The target is bacterial 4-hydroxy-3-methylbut-2-en-1-yl diphosphate synthase (flavodoxin).

Target sequence: MNDGIRFVSCPTCGRTRIDLIRIANEVEQRLAGCRKNIKVAVMGCVVNGPGEAREADIGIAGGDGVGLLFKKGQIIRKVPEDQLVECLLQEIDQM

Starting minibinder: SSSEADLRAIAFYILANLGVPPSERFVEAVKRVLRKYGVTDVEDFQKKAPEIMREAKEVVEEALG

All structures and binding outcomes here come from prediction rather than measurement.

## Round 1: Val42 and Gln46

Isoleucine in place of Val42 and phenylalanine in place of Gln46, both in the binder's third helix, leave its predicted hold looser. Neither version docks convincingly, so contacts cannot explain why. The starting design remains the parent sequence.

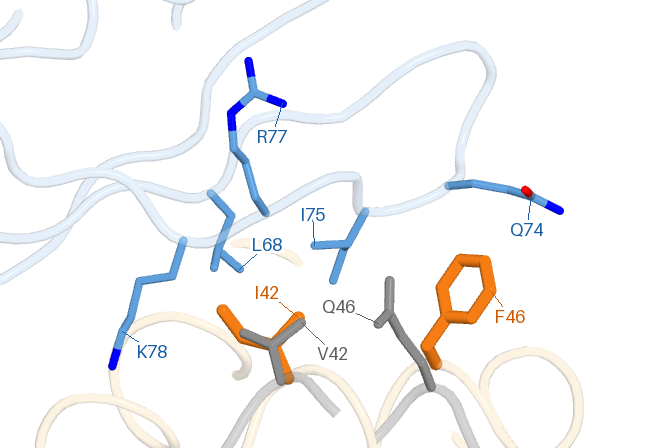
Binder Ile42 and Phe46 near target Leu68 and Ile75, with old side chains gray, new ones orange and target residues blue. In every panel, a dashed line is a polar contact in that particular model; some don't hold up in repeat predictions, and the text doesn't count them.

## Round 2: Ala9, Tyr13 and Ala16

Leucine in place of Ala9, valine in place of Tyr13 and methionine in place of Ala16 likely disfavor complex formation. These first-helix substitutions yield no reliable interface to interpret and are dropped.

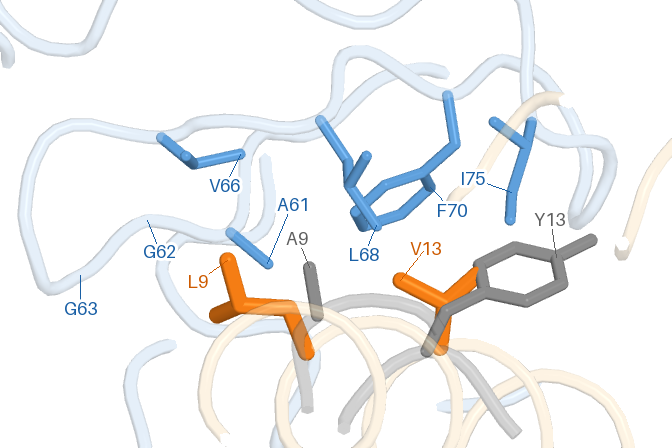
Binder Val13 and Leu9 near target Val66, Leu68 and Phe70.

## Round 3: Phe45 and Gln46

Tyrosine in place of Phe45 and isoleucine in place of Gln46 give an improved binder in the model. A definite complex emerges, with both third-helix residues resting against target Ile75. Covering that hydrophobic side chain plausibly helps, though the credit cannot be divided. Both join the parent sequence.

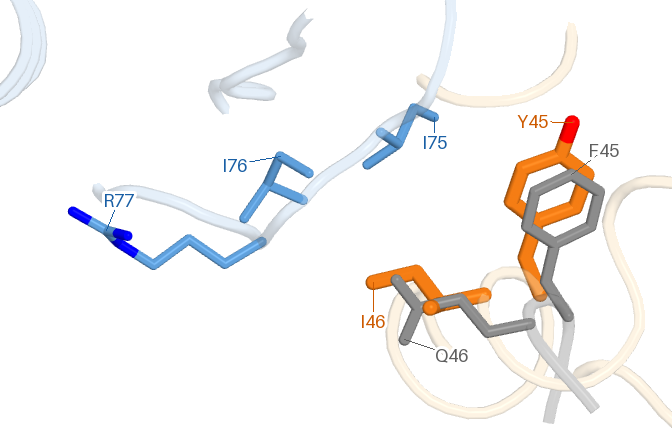
Binder Tyr45 and Ile46 near target Ile75.

## Round 4: Asp6 and Tyr45

With serine in place of Asp6 and tryptophan in place of Tyr45, predicted binding is sharply reduced. The binder no longer docks reliably. Serine cannot keep Asp6's salt bridge to target Lys78, and tryptophan may be too bulky beside target Ile75.

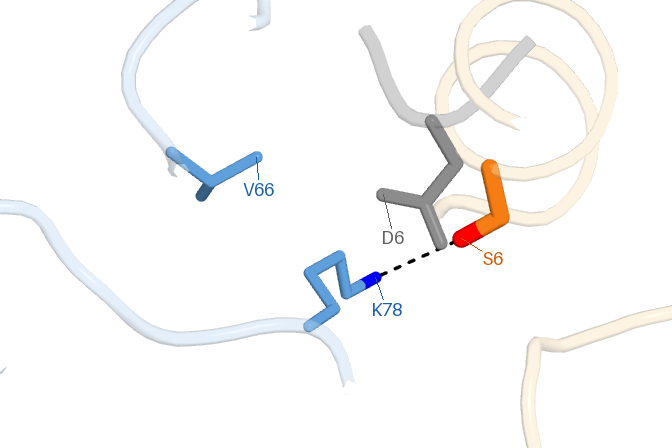
Serine in place of binder Asp6, near target Val66 and Lys78.

## Round 5: Tyr13 and Tyr45

Valine in place of Tyr13 and phenylalanine in place of Tyr45 leave the computed hold far looser, with no dependable placement. Binder Tyr13 lies against target Leu68, Phe70 and Ile75 and hydrogen-bonds to the backbone of target Gly73. Valine probably cannot span that patch, although losing Tyr45's hydroxyl may also matter.

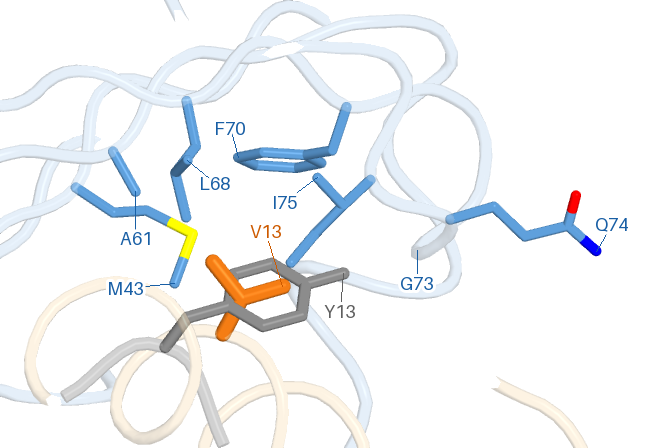
Valine in place of binder Tyr13, near target Leu68, Phe70 and Ile75.

## Round 6: Ala9, Val20 and Pro22

Lysine in place of Ala9, glutamine in place of Val20 and tyrosine in place of Pro22 are predicted to strongly disfavor complex formation. Docking becomes uncertain. Lysine may force a charge against hydrophobic target Val66 and Leu68, while the loop substitutions could disturb Pro22's contact with target Arg15 and Cys45.

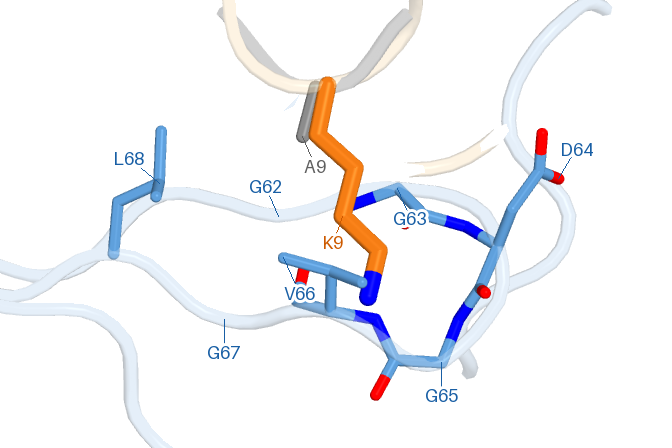
Binder Lys9, overlaid on the parent sequence's pose, near target Val66 and Leu68.

## Round 7: Ala9, Tyr13 and Ala49

The variant with methionine in place of Ala9, phenylalanine in place of Tyr13 and glutamine in place of Ala49 is modelled as a better binder. All three carry forward.

Flexible Met9 keeps alanine's contacts and also reaches target Lys78. Phe13 gives up tyrosine's hydrogen bond but still covers the hydrophobic patch. Where Ala49 has no lasting contact, Gln49 meets target Gln74 and hydrogen-bonds to the backbone of target Ile75. The binder shifts and its Arg8 loses a salt bridge to target Asp64, a cost the gains apparently outweigh.

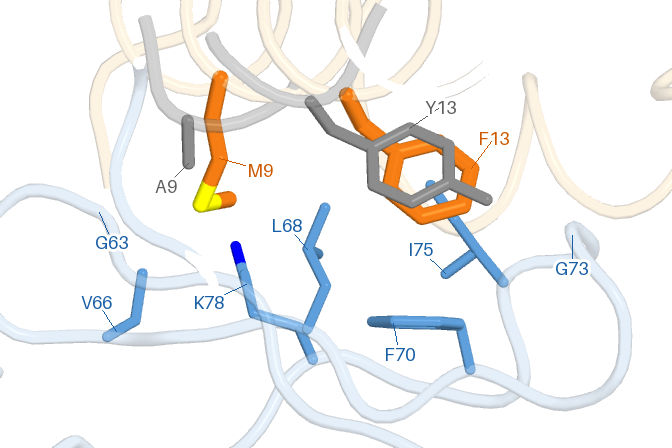
Binder Met9 and Phe13 near target Leu68, Phe70 and Lys78.

## Round 8: Phe12 and Phe13

With serine in place of Phe12 and valine in place of Phe13, computed binding is reduced. Position 12 lets go of target Arg15 and Cys45, and position 13 of target Leu68 and Gly73. New contacts from binder Ile10 and Ala16 seem unable to make up for the missing rings.

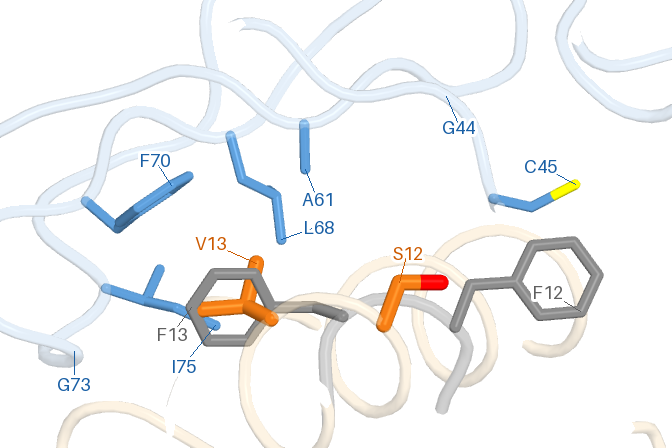
Binder Ser12 and Val13 near target Cys45, Leu68 and Phe70.

## Round 9: Leu15, Pro22 and Tyr45

Tryptophan in place of Leu15, asparagine in place of Pro22 and phenylalanine in place of Tyr45 loosen the predicted hold greatly. Trp15 gains the target loop around Val47, and Phe45 still meets target Ile75, but binder Phe13 loses target Leu68. That loss or the missing tyrosine hydroxyl may outweigh the added contacts.

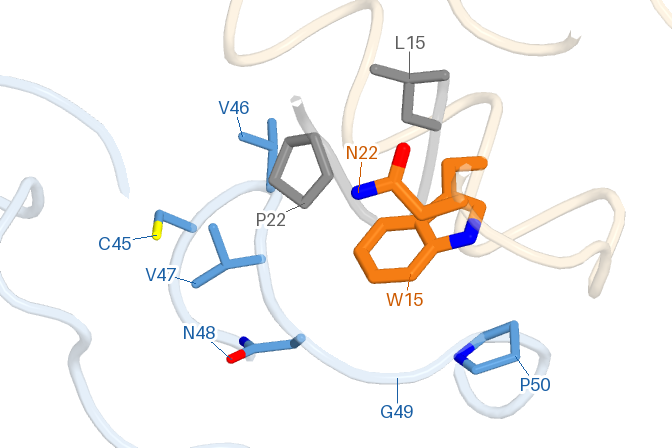
Binder Trp15 and Asn22 with target Val46, Val47 and Pro50.

## Round 10: Val42, Gln49 and Met53

Proline in place of Val42, aspartate in place of Gln49 and phenylalanine in place of Met53 likely disfavor the complex. Pro42 keeps valine's contacts with target Leu68 and Lys78 but may strain the third helix. The shorter Asp49 loses the hydrogen bond to target Ile75, and Phe53 finds no steady partner.

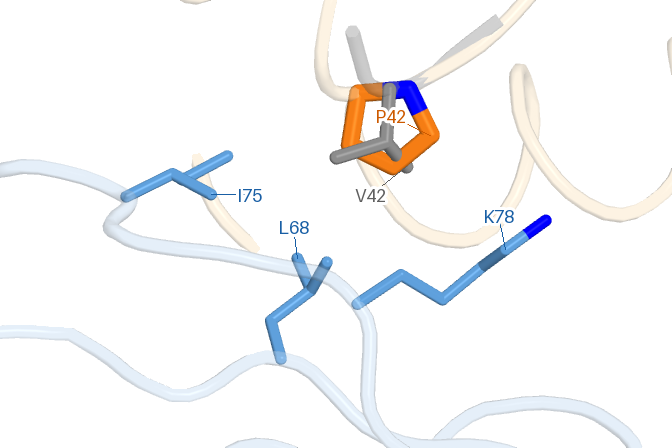
Proline in place of binder Val42, near target Leu68 and Lys78.

## Round 11: Asn17 and Phe26

Valine in place of Asn17 and leucine in place of Phe26 make a better predicted binder, and both enter the parent sequence. Asn17, in the first helix, only grazes target Arg54 and Gly73, whereas Val17 nestles against both and hydrogen-bonds to Arg54 through its own backbone. Position 26, in the second helix, stays off the interface, though it could contribute indirectly.

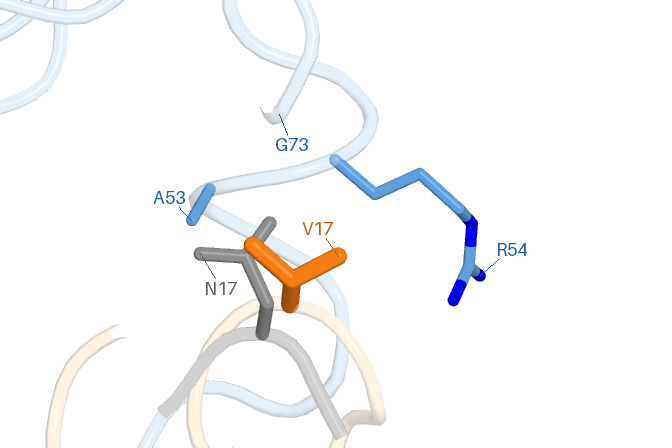
Valine in place of binder Asn17, near target Arg54 and Gly73.

## Round 12: Tyr45 and Gln49

With lysine in place of Tyr45 and methionine in place of Gln49, modelled binding falls steeply. Both positions lose target Ile75, and methionine lacks the amide to bond with its backbone. Binder Val17's hydrogen bond also disappears, suggesting the disturbance spreads to the first helix.

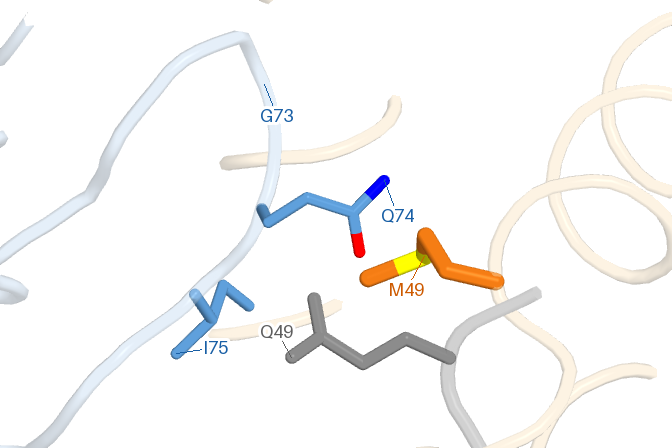
Methionine in place of binder Gln49, near target Gln74 and Ile75.

## Round 13: Met9 and Phe12

Leucine in place of Met9 and threonine in place of Phe12 leave the predicted hold about the same. Leu9 retains only target Leu68, and Thr12 only target Cys45, so the wider reach of the larger side chains appears dispensable. The parent sequence stays unchanged.

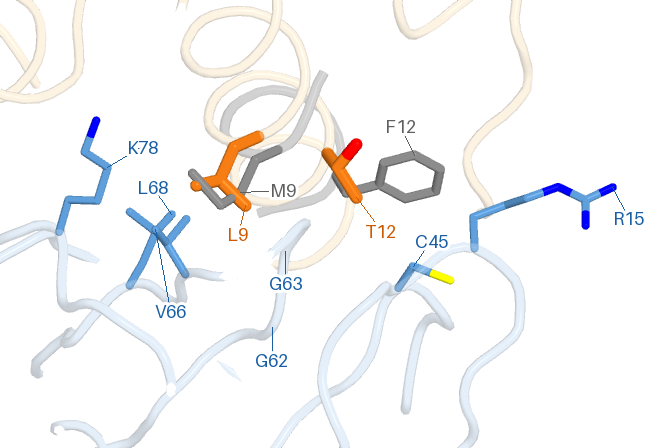
Binder Leu9 and Thr12 near target Cys45 and Leu68.

## Round 14: Met9, Val42 and Tyr45

Phenylalanine in place of Met9, tyrosine in place of Val42 and phenylalanine in place of Tyr45 are expected to disfavor the complex heavily. All three touch the target, but binder Asp6 loses its salt bridge to target Lys78. The rings at 9 and 42 may crowd the space around target Leu68, and Tyr45's hydroxyl is again absent.

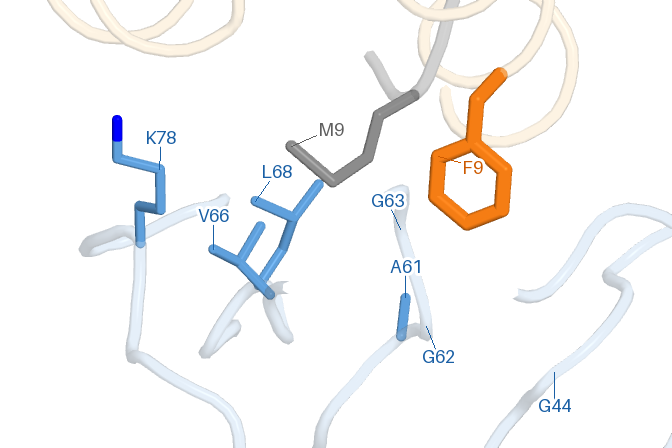
Phenylalanine in place of binder Met9, near target Ala61, Gly62 and Leu68.

## Round 15: Ile46 and Gln49

Leucine in place of Ile46 and lysine in place of Gln49 produce a compromised binder in the model. Leu46 adds contact with target Ile76, but Lys49 merely brushes target Gln74 and Ile75. Losing glutamine's hydrogen bond is a plausible cause.

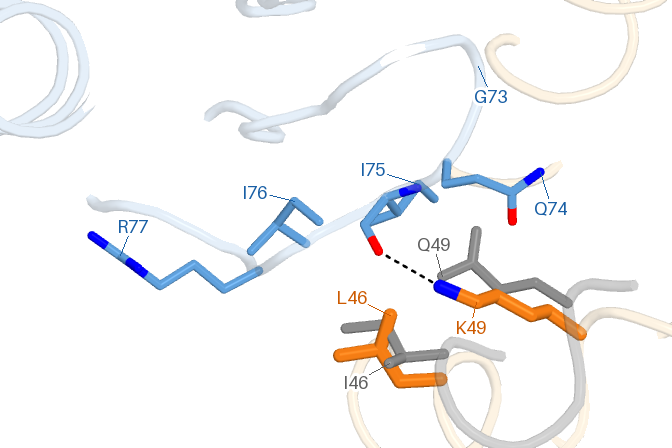
Binder Leu46 and Lys49 near target Gln74, Ile75 and Ile76.

## Round 16: Phe12 and Met53

With histidine in place of Phe12 and glutamine in place of Met53, predicted binding is essentially unaltered. His12 releases target Arg15 and Cys45, while Gln53 gains hydrogen bonds to target Gln74 and the backbone of target Gly73. The effects may cancel, or both may be small. Neither substitution is kept.

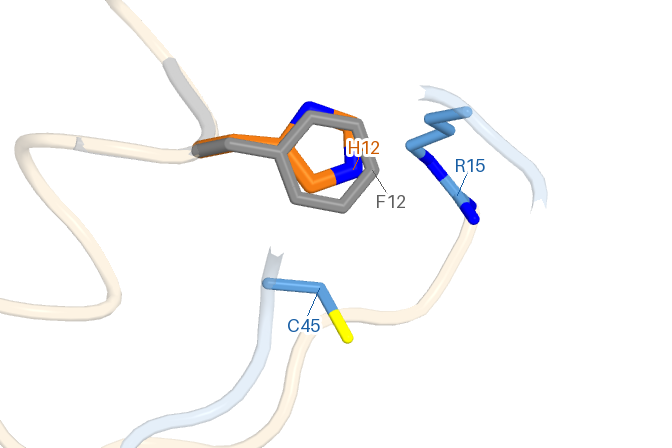
Histidine in place of binder Phe12, with target Arg15 and Cys45.

## Round 17: Gly19, Val42 and Met53

Phenylalanine in place of Gly19, tyrosine in place of Val42 and threonine in place of Met53 leave the computed hold much looser. Without a credible docked structure, explanations are tentative: the binder's loop may need glycine's flexibility, or tyrosine may fit poorly against target Leu68 and Lys78.

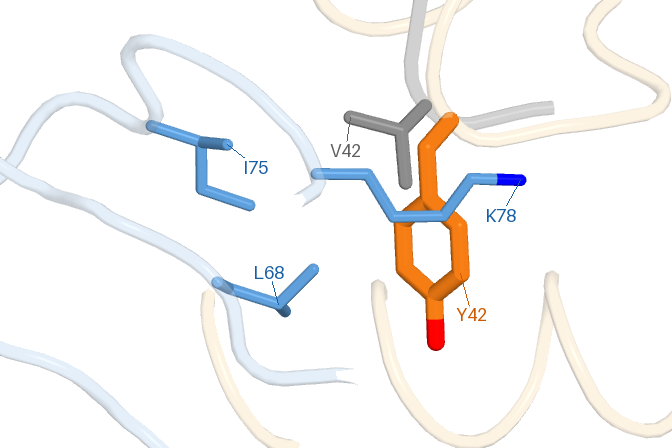
Tyrosine in place of binder Val42, near target Leu68 and Lys78.

## Round 18: Phe13, Ala16 and Gly19

Isoleucine in place of Phe13, glycine in place of Ala16 and proline in place of Gly19 likely disfavor complex formation severely. No clear binding position survives. The variant lacks the ring against target Phe70 and the methyl against target Val47, and glycine and proline may also unsettle the first helix and following loop.

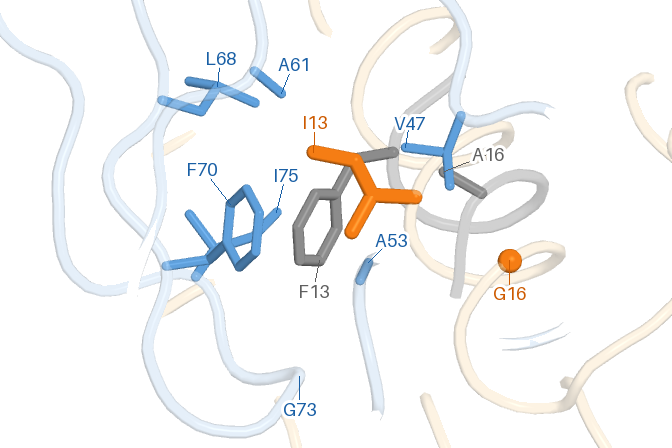
Binder Ile13 and Gly16 near target Val47, Leu68 and Phe70.

## What this target wants

The best design comes from round 11 and is predicted to bind far better than the start: SSSEADLRMIAFFILAVLGVPPSERLVEAVKRVLRKYGVTDVEDYIKKQPEIMREAKEVVEEALG

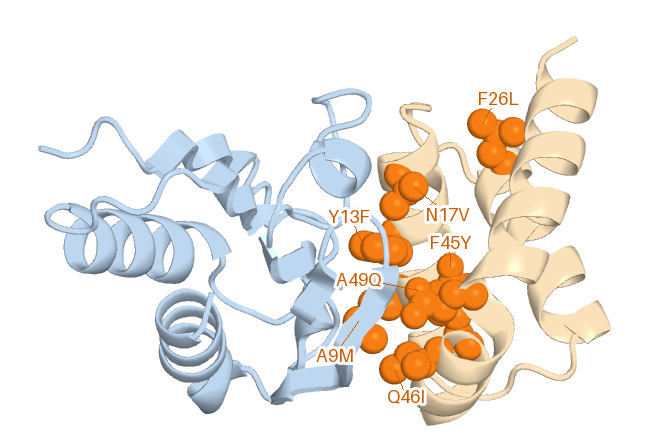
The final complex, with the target pale blue, the binder pale orange and side chains changed from the start as orange spheres.

The predictions favor covering the target's hydrophobic strand residues Val66, Leu68, Phe70 and Ile75. On the binder, that means an aromatic ring at 13, methionine or leucine at 9, compact valine at 42, tyrosine at 45 and isoleucine at 46. Polar links complete the interface: binder Asp6 to target Lys78, binder Gln49 to the backbone of target Ile75, and the backbone of binder Val17 to target Arg54. Binder position 12 appears more forgiving.

The predictions argue against trading the ring at 13 for a branched side chain, replacing Tyr45, Gln49 or Gly19, or putting lysine at 9 or rings at 9 and 42. Each warning comes from combined substitutions, so individual blame remains an inference. Extra contacts elsewhere do not appear to compensate when the central packing or the bonds to target Ile75 and Lys78 are lost.